Engineer: The target is the ribonuclease P protein component: MLAGAHRITAGDDYKLVVRRGVRIVGPHLVTYLRRNPEKAPARFGFIVAKSIGGAVRRNRVRRRLKAASFALLGSTRPGTDVVIRALPSSTDAPWSILHAELSDALEKFQRTSGPSGAGKNQATIRLDR

The starting minibinder is: ELKLKSTAILTKGDDYADMDIAFVAGDDVYEFSMSKKYLLSGYKTIFKEITEMDELSDELRKDMLEHFEIHFEAFKKFIQ

Backbone model:
């Protein structure tokens, strides 16, 4: 169970992460990630829209994402705000797939937000229109 | 009038490849990331996200989708 310090509860905080965070996309989830001050604990928020299905299905998805977030809390750096939006396909996905997808997103974000940068095989493309 | 700029960083290692895109319009920055692991679904999801962003003007949305298509084509070539 995620403790209150690890939950995003304010609507403005949700909006900030969704508007200004990086959107790491997968087949079942869109994970929005944003740095908060490094001393702050990692925080998780969840978006499960009515389009996902009925209340029973939505509550099941929400519970699975909360459990996945709790399982990944120890590997999530402090100073990270995470909002997880369930896509319609998530209702039919096994828990292990949702967990892996969230894990992939967290790992990616932590790789790109650090100085480790995989500079060996990179290309940069700039467009100005 | 706002001009859209975007930067895509394409990265690959032994077992992965990522495309990280930043779209910049004035003071607003919109960042997306997708993985080779989810190539087709990632494309569809980002396209849908941009289409559904209500805060974008029609002109800005059109430009963002055009930039995204160019970056995605480059990503496909980069990972071949």
């Amino acid at each position: 169970m995620l403790a209150g310090a690890h939950r995003i509860t304010a609507g403005d905080d949700y909006k900030l992460v969704v508007r200004r965070g990086v959107r790491i996309v997968g087949p079942h989830l869109v994970t929005y990630l944003r740095r908060n001050p490094e001393k702050a604990p990692a925080r998780f928020g969840f978006i499960v829209a009515k389009s996902i299905g009925g209340a029973v299905r939505r509550n099941r998805v929400r519970r699975r994402l909360k459990a996945a977030s709790f399982a990944l809390l120890g590997s999530t750096r402090p100073g990270t705000d995470v909002v997880i939006r369930a896509l319609p396909s998530s209702t039919d996905a096994p828990w292990s797939i949702l967990h892996a997808e969230l894990s992939d997103a967290l790992e990616k974000f932590q790789r790109t937000s650090g100085p480790s940068g995989a500079g060996k095989n990179q290309a940069t493309i700039r467009l100005d229109r | 009038e706002l001009k859209l700029k975007s930067t895509a960083i394409l990265t690959k290692g032994d077992d992965y490849a990522d495309m990280d895109i930043a779209f910049v319009a004035g003071d607003d920055v919109y960042e997306f990331s997708m993985s080779k692991k989810y190539l087709l679904s990632g494309y569809k999801t980002i396209f849908k996200e941009i289409t559904e962003m209500d805060e974008l003007s029609d002109e800005l949305r059109k430009d963002m989708l055009e930039h995204f298509e160019i970056h995605f084509e480059a990503f496909k070539k980069f990972i071949q």

Analyst: None of these binders has been made or tested; the structures and binding effects are all computed predictions.

Engineer: Would you keep the variant with binder substitutions L10V and M53Y, or drop it?

Analyst: Drop it; predicted binding suffers badly. L10, in the binder's first strand, makes a backbone hydrogen bond with target A123 and rests against A123 and I125. V10 loses that packing and bonds to I125 instead, while binder L4, T11 and K12 also lose contacts. Loop residue 53 only grazes the target either way. The strand pairing seems disturbed, but neither substitution is isolated.

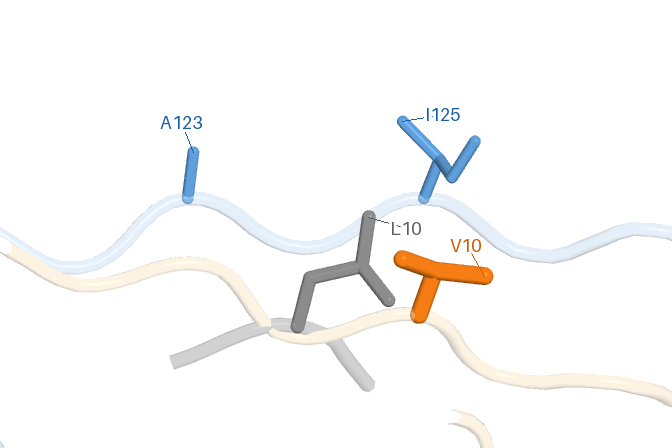
L10V near target A123 and I125, with the old side chain gray, the new one orange and target residues blue. In every panel, a dashed line is a polar contact in that particular model; the text counts only contacts that most of the models share.

Engineer: Should I expect L2P with T45V to leave binding intact, or change it?

Analyst: Change it, for the better, by prediction, so this becomes the incumbent. Loop position 2 has no lasting target contact before or after. In the binder's first helix, T45 touches target V25, and V45 reaches L87 as well. Trading a hydroxyl for a methyl plausibly suits that nonpolar patch, though the proline may contribute.

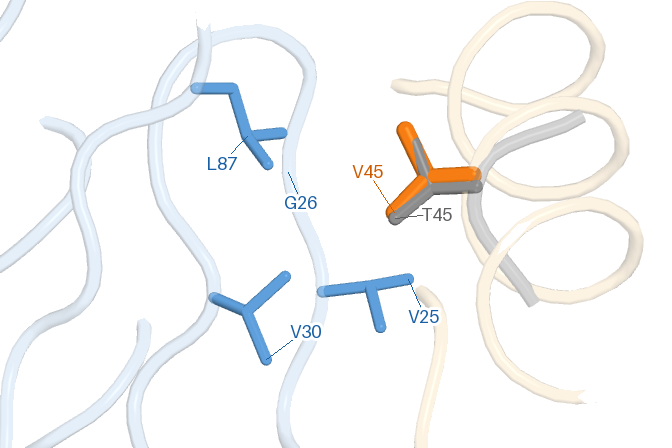
T45V with target V25, G26, V30 and L87.

Engineer: Does S6A with D28G help or hurt?

Analyst: It hurts predicted binding severely. The binder shifts and its first strand slips register: position 6 bonds to the backbone of target R129 instead of L127, binder A8 moves from I125 to L127, and L10 pairs with I125. Position 28, in the third strand, has no steady contact in either form. The slip may explain the loss, whichever substitution causes it.

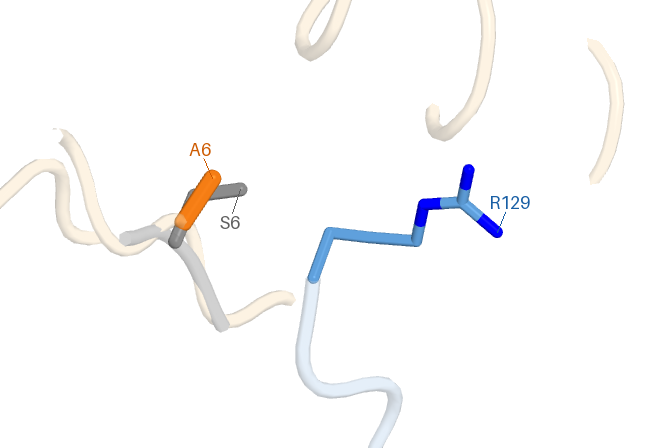
S6A near target R129, with the old binder laid onto the new pose.

Engineer: Tell me if H67F compromises binding.

Analyst: Yes, predicted binding is compromised. H67, in the binder's second helix, lies against target L127. Phenylalanine also reaches D128 and R129, and binder P2, K3 and E66 gain contacts nearby. Those additions don't explain the decline.

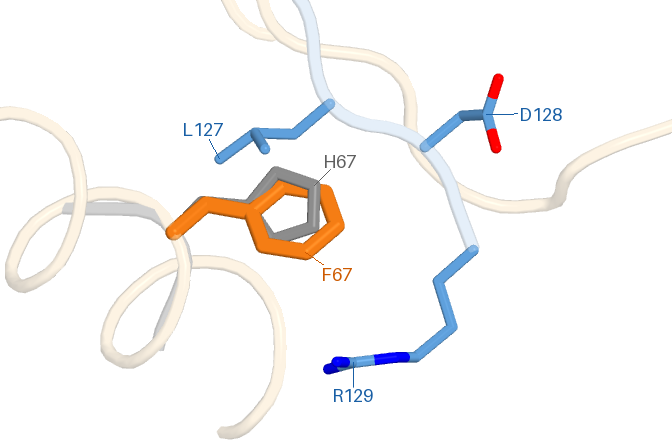
H67F with target L127, D128 and R129.

Engineer: Does K5L with L10F impair binding?

Analyst: Yes, it is predicted to be heavily impaired. Both lie in the first strand. L5 still touches target D128, but lacks lysine's complementary charge. F10 keeps the backbone bond to A123 and the contact with I125, and adds packing against A123. Elsewhere, binder D18 loses its salt bridge to target K108. Lost charge or added bulk could be responsible.

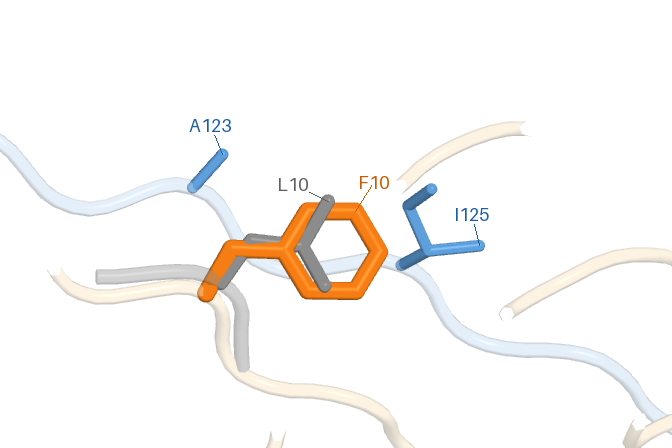
L10F with target A123 and I125.

Engineer: Would you keep the I9L and E31D variant or drop it?

Analyst: Drop it; modelled binding suffers. First-strand position 9 touches target Q122 either way. E31, in the third strand, rests against target V22 and makes a backbone bond with R23, whereas the shorter aspartate only brushes G21 and R23. That loosened pairing is a plausible cause, though I9L may share in it.

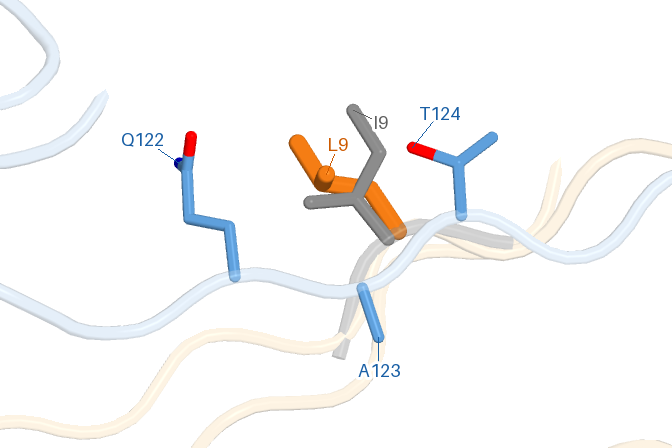
I9L with target Q122, A123 and T124.

Engineer: Should I expect T7L with I70V to change binding?

Analyst: Yes, for the worse, in the prediction. First-strand T7 touches target R126, and leucine adds T124. In the second helix, the smaller V70 still meets target L127. Leucine favors strands less than threonine, and valine offers less nonpolar surface than isoleucine, so either might cost something.

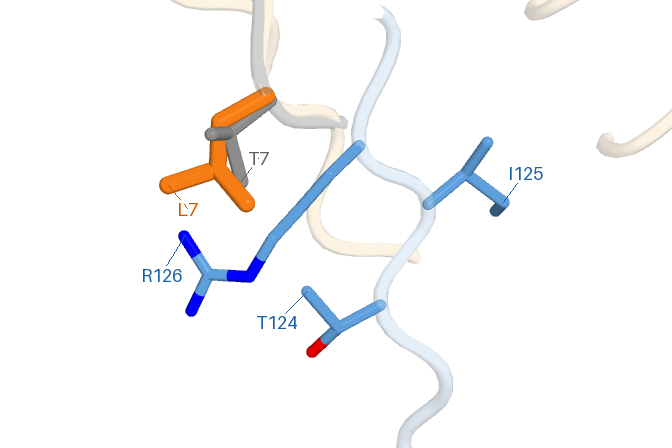
T7L with target T124, I125 and R126.

Engineer: Does K12R help or hurt?

Analyst: Neither; predicted binding is about the same, and the incumbent stays. At this end of the first strand, both long, positive residues touch target N121 and bond to its backbone. Binder E55 gains a salt bridge to target R19 and F78 loses contact with N121, with no evident net effect.

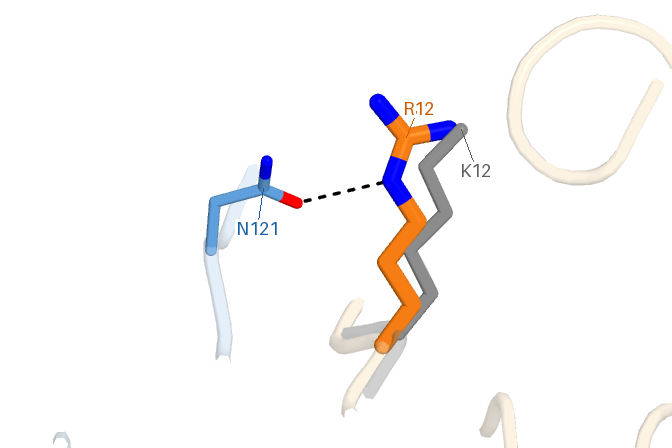
K12R with target N121.

Engineer: Tell me if E59D compromises binding.

Analyst: No, computed binding is essentially intact, though the substitution isn't adopted. This second-helix position has no persistent target contact with either acid, so shortening it probably matters little.

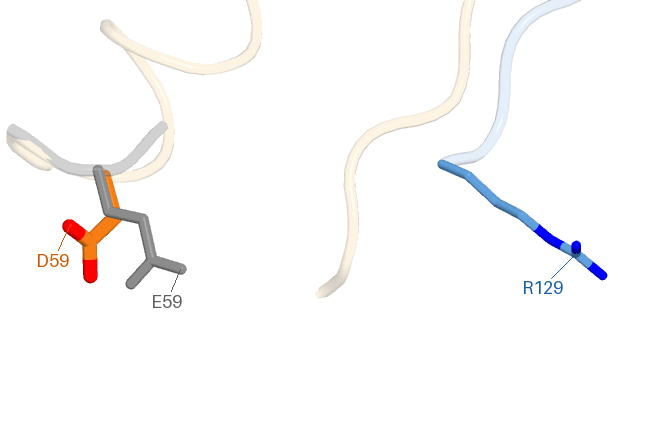
E59D with target R129.

Engineer: Does I9T impair binding?

Analyst: No, it improves predicted binding and gives a new incumbent. Threonine touches target Q122 as isoleucine does, while binder F78 loses contact with N121 and Q122. The contacts offer no clear reason. Perhaps threonine keeps the branching that strands favor while better suiting a polar neighbor.

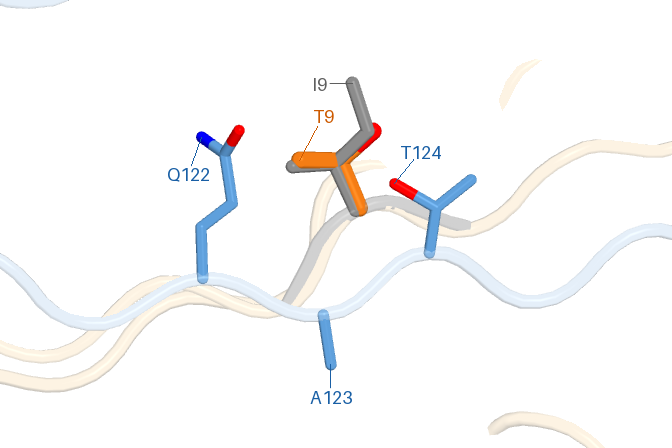
I9T with target Q122, A123 and T124.

Engineer: Would you keep the K5W variant or drop it?

Analyst: Drop it; predicted binding falls sharply. Tryptophan lies against target D128 just as lysine does, but is bulky and uncharged. This lone substitution, alongside the earlier K5L variant, suggests that a positive side chain matters beside that aspartate.

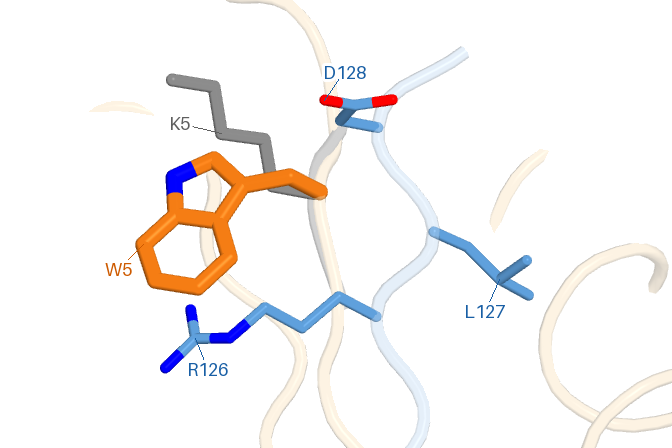
K5W with target R126, L127 and D128.

Engineer: Should I expect L10A with D28G to leave binding intact?

Analyst: Yes, about intact in the model, and the incumbent stands. A10 keeps the backbone bond with target A123 but no longer touches I125. G28 gives up the salt bridge that D28 makes with target R19 in this incumbent. Neither lost contact seems essential. That casts suspicion on S6A for the earlier slip, and means lost leucine packing alone is unlikely to explain the L10V variant.

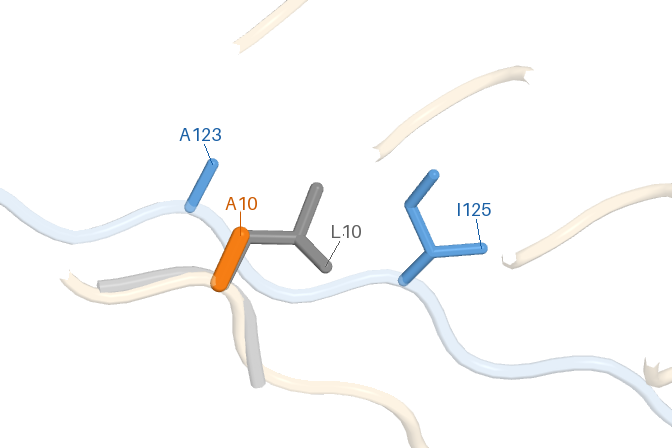
L10A with target A123 and I125.

Engineer: Does S33W with H71F help or hurt?

Analyst: Neither, as predicted, so neither is carried forward. Third-strand S33 bonds to the backbone of target R23 and V25 and touches I24. Tryptophan keeps all that and also reaches V22, K108, F109 and T112. In the second helix, F71 meets target I125 and L127 as histidine does. Binder K5 and L10 lose packing, which may offset the gains.

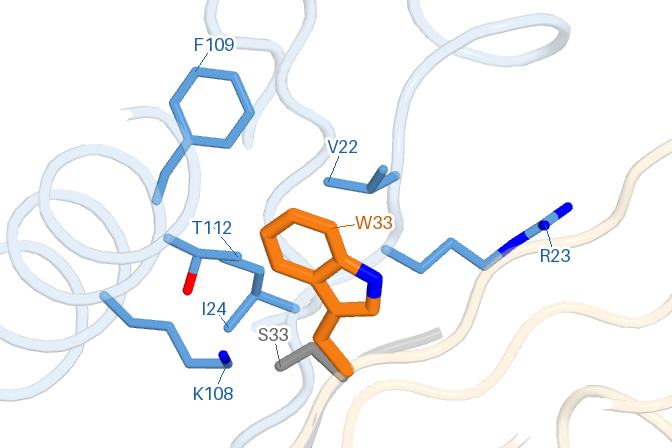
S33W with target V22, R23, I24, K108, F109 and T112.

Engineer: Tell me if T7I with S33L compromises binding.

Analyst: Yes, predicted binding is badly compromised. I7 settles against target R126, which T7 only skims in this incumbent, and L33 keeps serine's contacts. However, binder T11 loses its hydrogen bond to target Q122, Y16 its contact with R111, and D20 its salt bridge to K108. These indirect losses may be the cause. Bulk at 33 alone seems unlikely, since the tryptophan variant holds up.

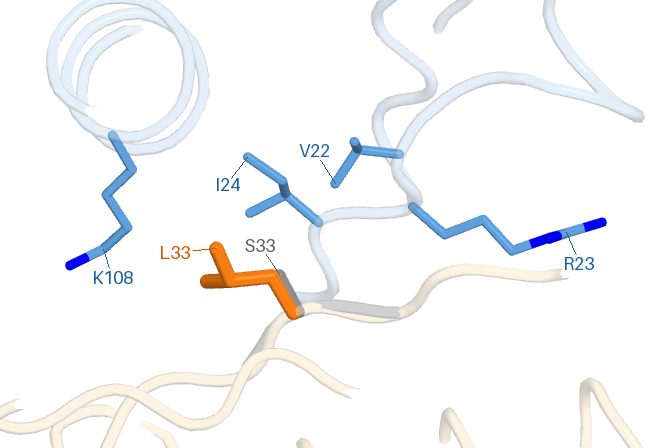
S33L with target V22, R23, I24 and K108.

Engineer: Does E31Q with K37R impair binding?

Analyst: Yes, the predicted impairment is large. Q31 preserves the contact with target V22 and the backbone bond with R23. In a binder loop, R37 retains lysine's salt bridge to target D104. The contacts leave this result unexplained.

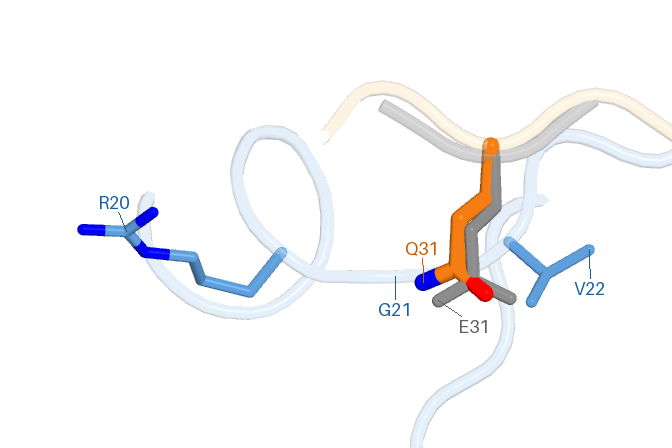
E31Q with target R20, G21 and V22.

Engineer: Would you keep the K37R and M53Q variant or drop it?

Analyst: Drop it; predicted binding suffers greatly. R37 keeps the salt bridge to target D104 and also presses against it, while position 53 hardly reaches R23 in either form. K37R is common to this variant and the previous one, so its broader charged group may fit poorly, but it never appears alone.

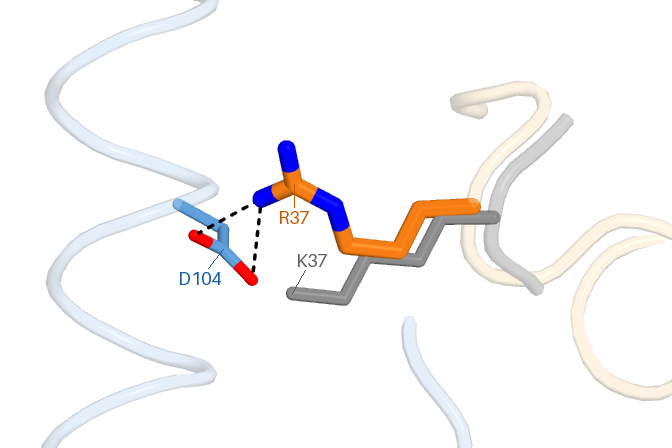
K37R with target D104.

Engineer: Should I expect A8R with Y38N to leave binding intact, or change it?

Analyst: Change it, much for the worse, by prediction. First-strand R8 keeps alanine's backbone bond with target I125 and adds side-chain contact. Loop residue Y38 touches target P27 and hydrogen-bonds to D104; asparagine stays by P27 but bonds to the G26 backbone instead. Binder L10, T11 and K12 lose contacts too. Crowding along the strand or losing tyrosine's reach could each contribute.

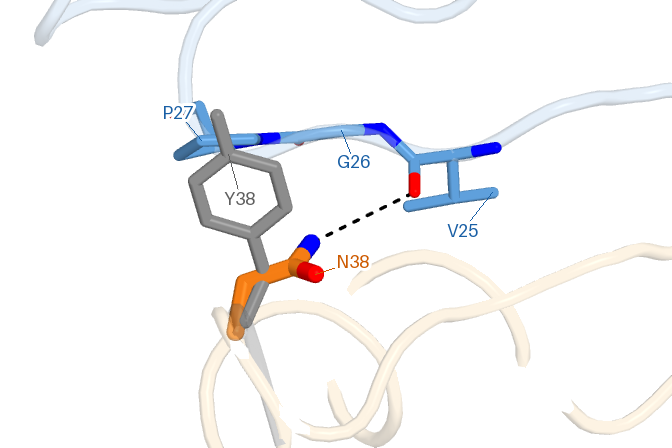
Y38N with target V25, G26 and P27, the old binder laid onto the new pose.

Engineer: Does E31R with H67F help or hurt?

Analyst: It helps predicted binding, and both are carried forward. R31 keeps the contact with target V22 and the backbone bond with R23, perhaps because it is long like glutamate, unlike aspartate. F67 adds target D128 to histidine's contacts with L127 and R129. Binder S33 gains a hydrogen bond to target K108, and K37 and Y38 gain packing. H67F alone is unfavorable in the earlier incumbent, which points toward E31R, but the combination or the intervening I9T could matter.

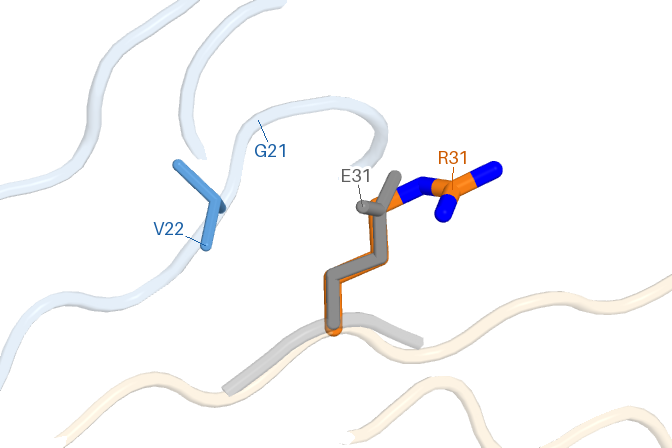
E31R with target G21 and V22.

Engineer: Which design is best overall?

Analyst: That one, predicted to bind far better than the start, with a confidently modelled interface. It carries L2P, I9T, E31R, T45V and H67F: EPKLKSTATLTKGDDYADMDIAFVAGDDVYRFSMSKKYLLSGYKVIFKEITEMDELSDELRKDMLEFFEIHFEAFKKFIQ

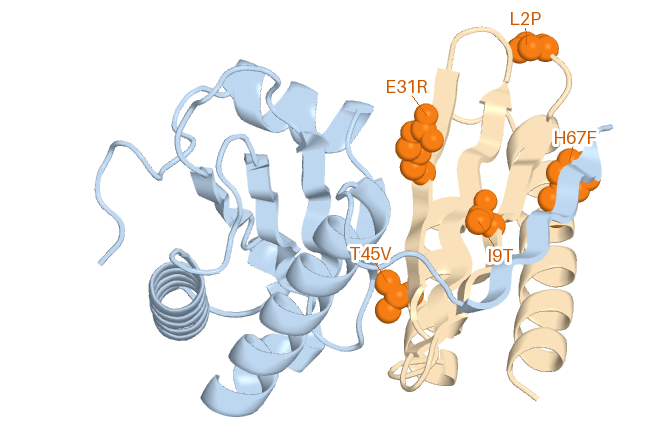
The final complex, with the target pale blue, the binder pale orange and side chains that differ from the start as orange spheres.

Engineer: What does this target want from a binder?

Analyst: The predictions favor backbone pairing along two stretches: binder positions 4, 6, 8, 10 and 12 with target R129, L127, I125, A123 and N121, and binder 31 and 33 with target R23 and V25. On the binder, they favor lysine at 5, threonine at 9 and, less certainly, a long side chain at 31.

Around those strands, the favored design sets binder V45 and I46 against target V25, and F67, I70 and H71 against target L127. Binder D18 and D20 meet target K108, E49 meets R23 and R85, D63 and E66 meet R129, and K37 and Y38 engage D104. Several of these are never varied, so their importance is inferred.

The predictions argue against uncharged hydrophobic residues at binder 5 and anything that shifts the strand register. With less certainty, they disfavor arginine at 37, aspartate at 31, and replacing S6, T7, A8 or Y38. Extra contact alone is no reliable guide to better predicted binding.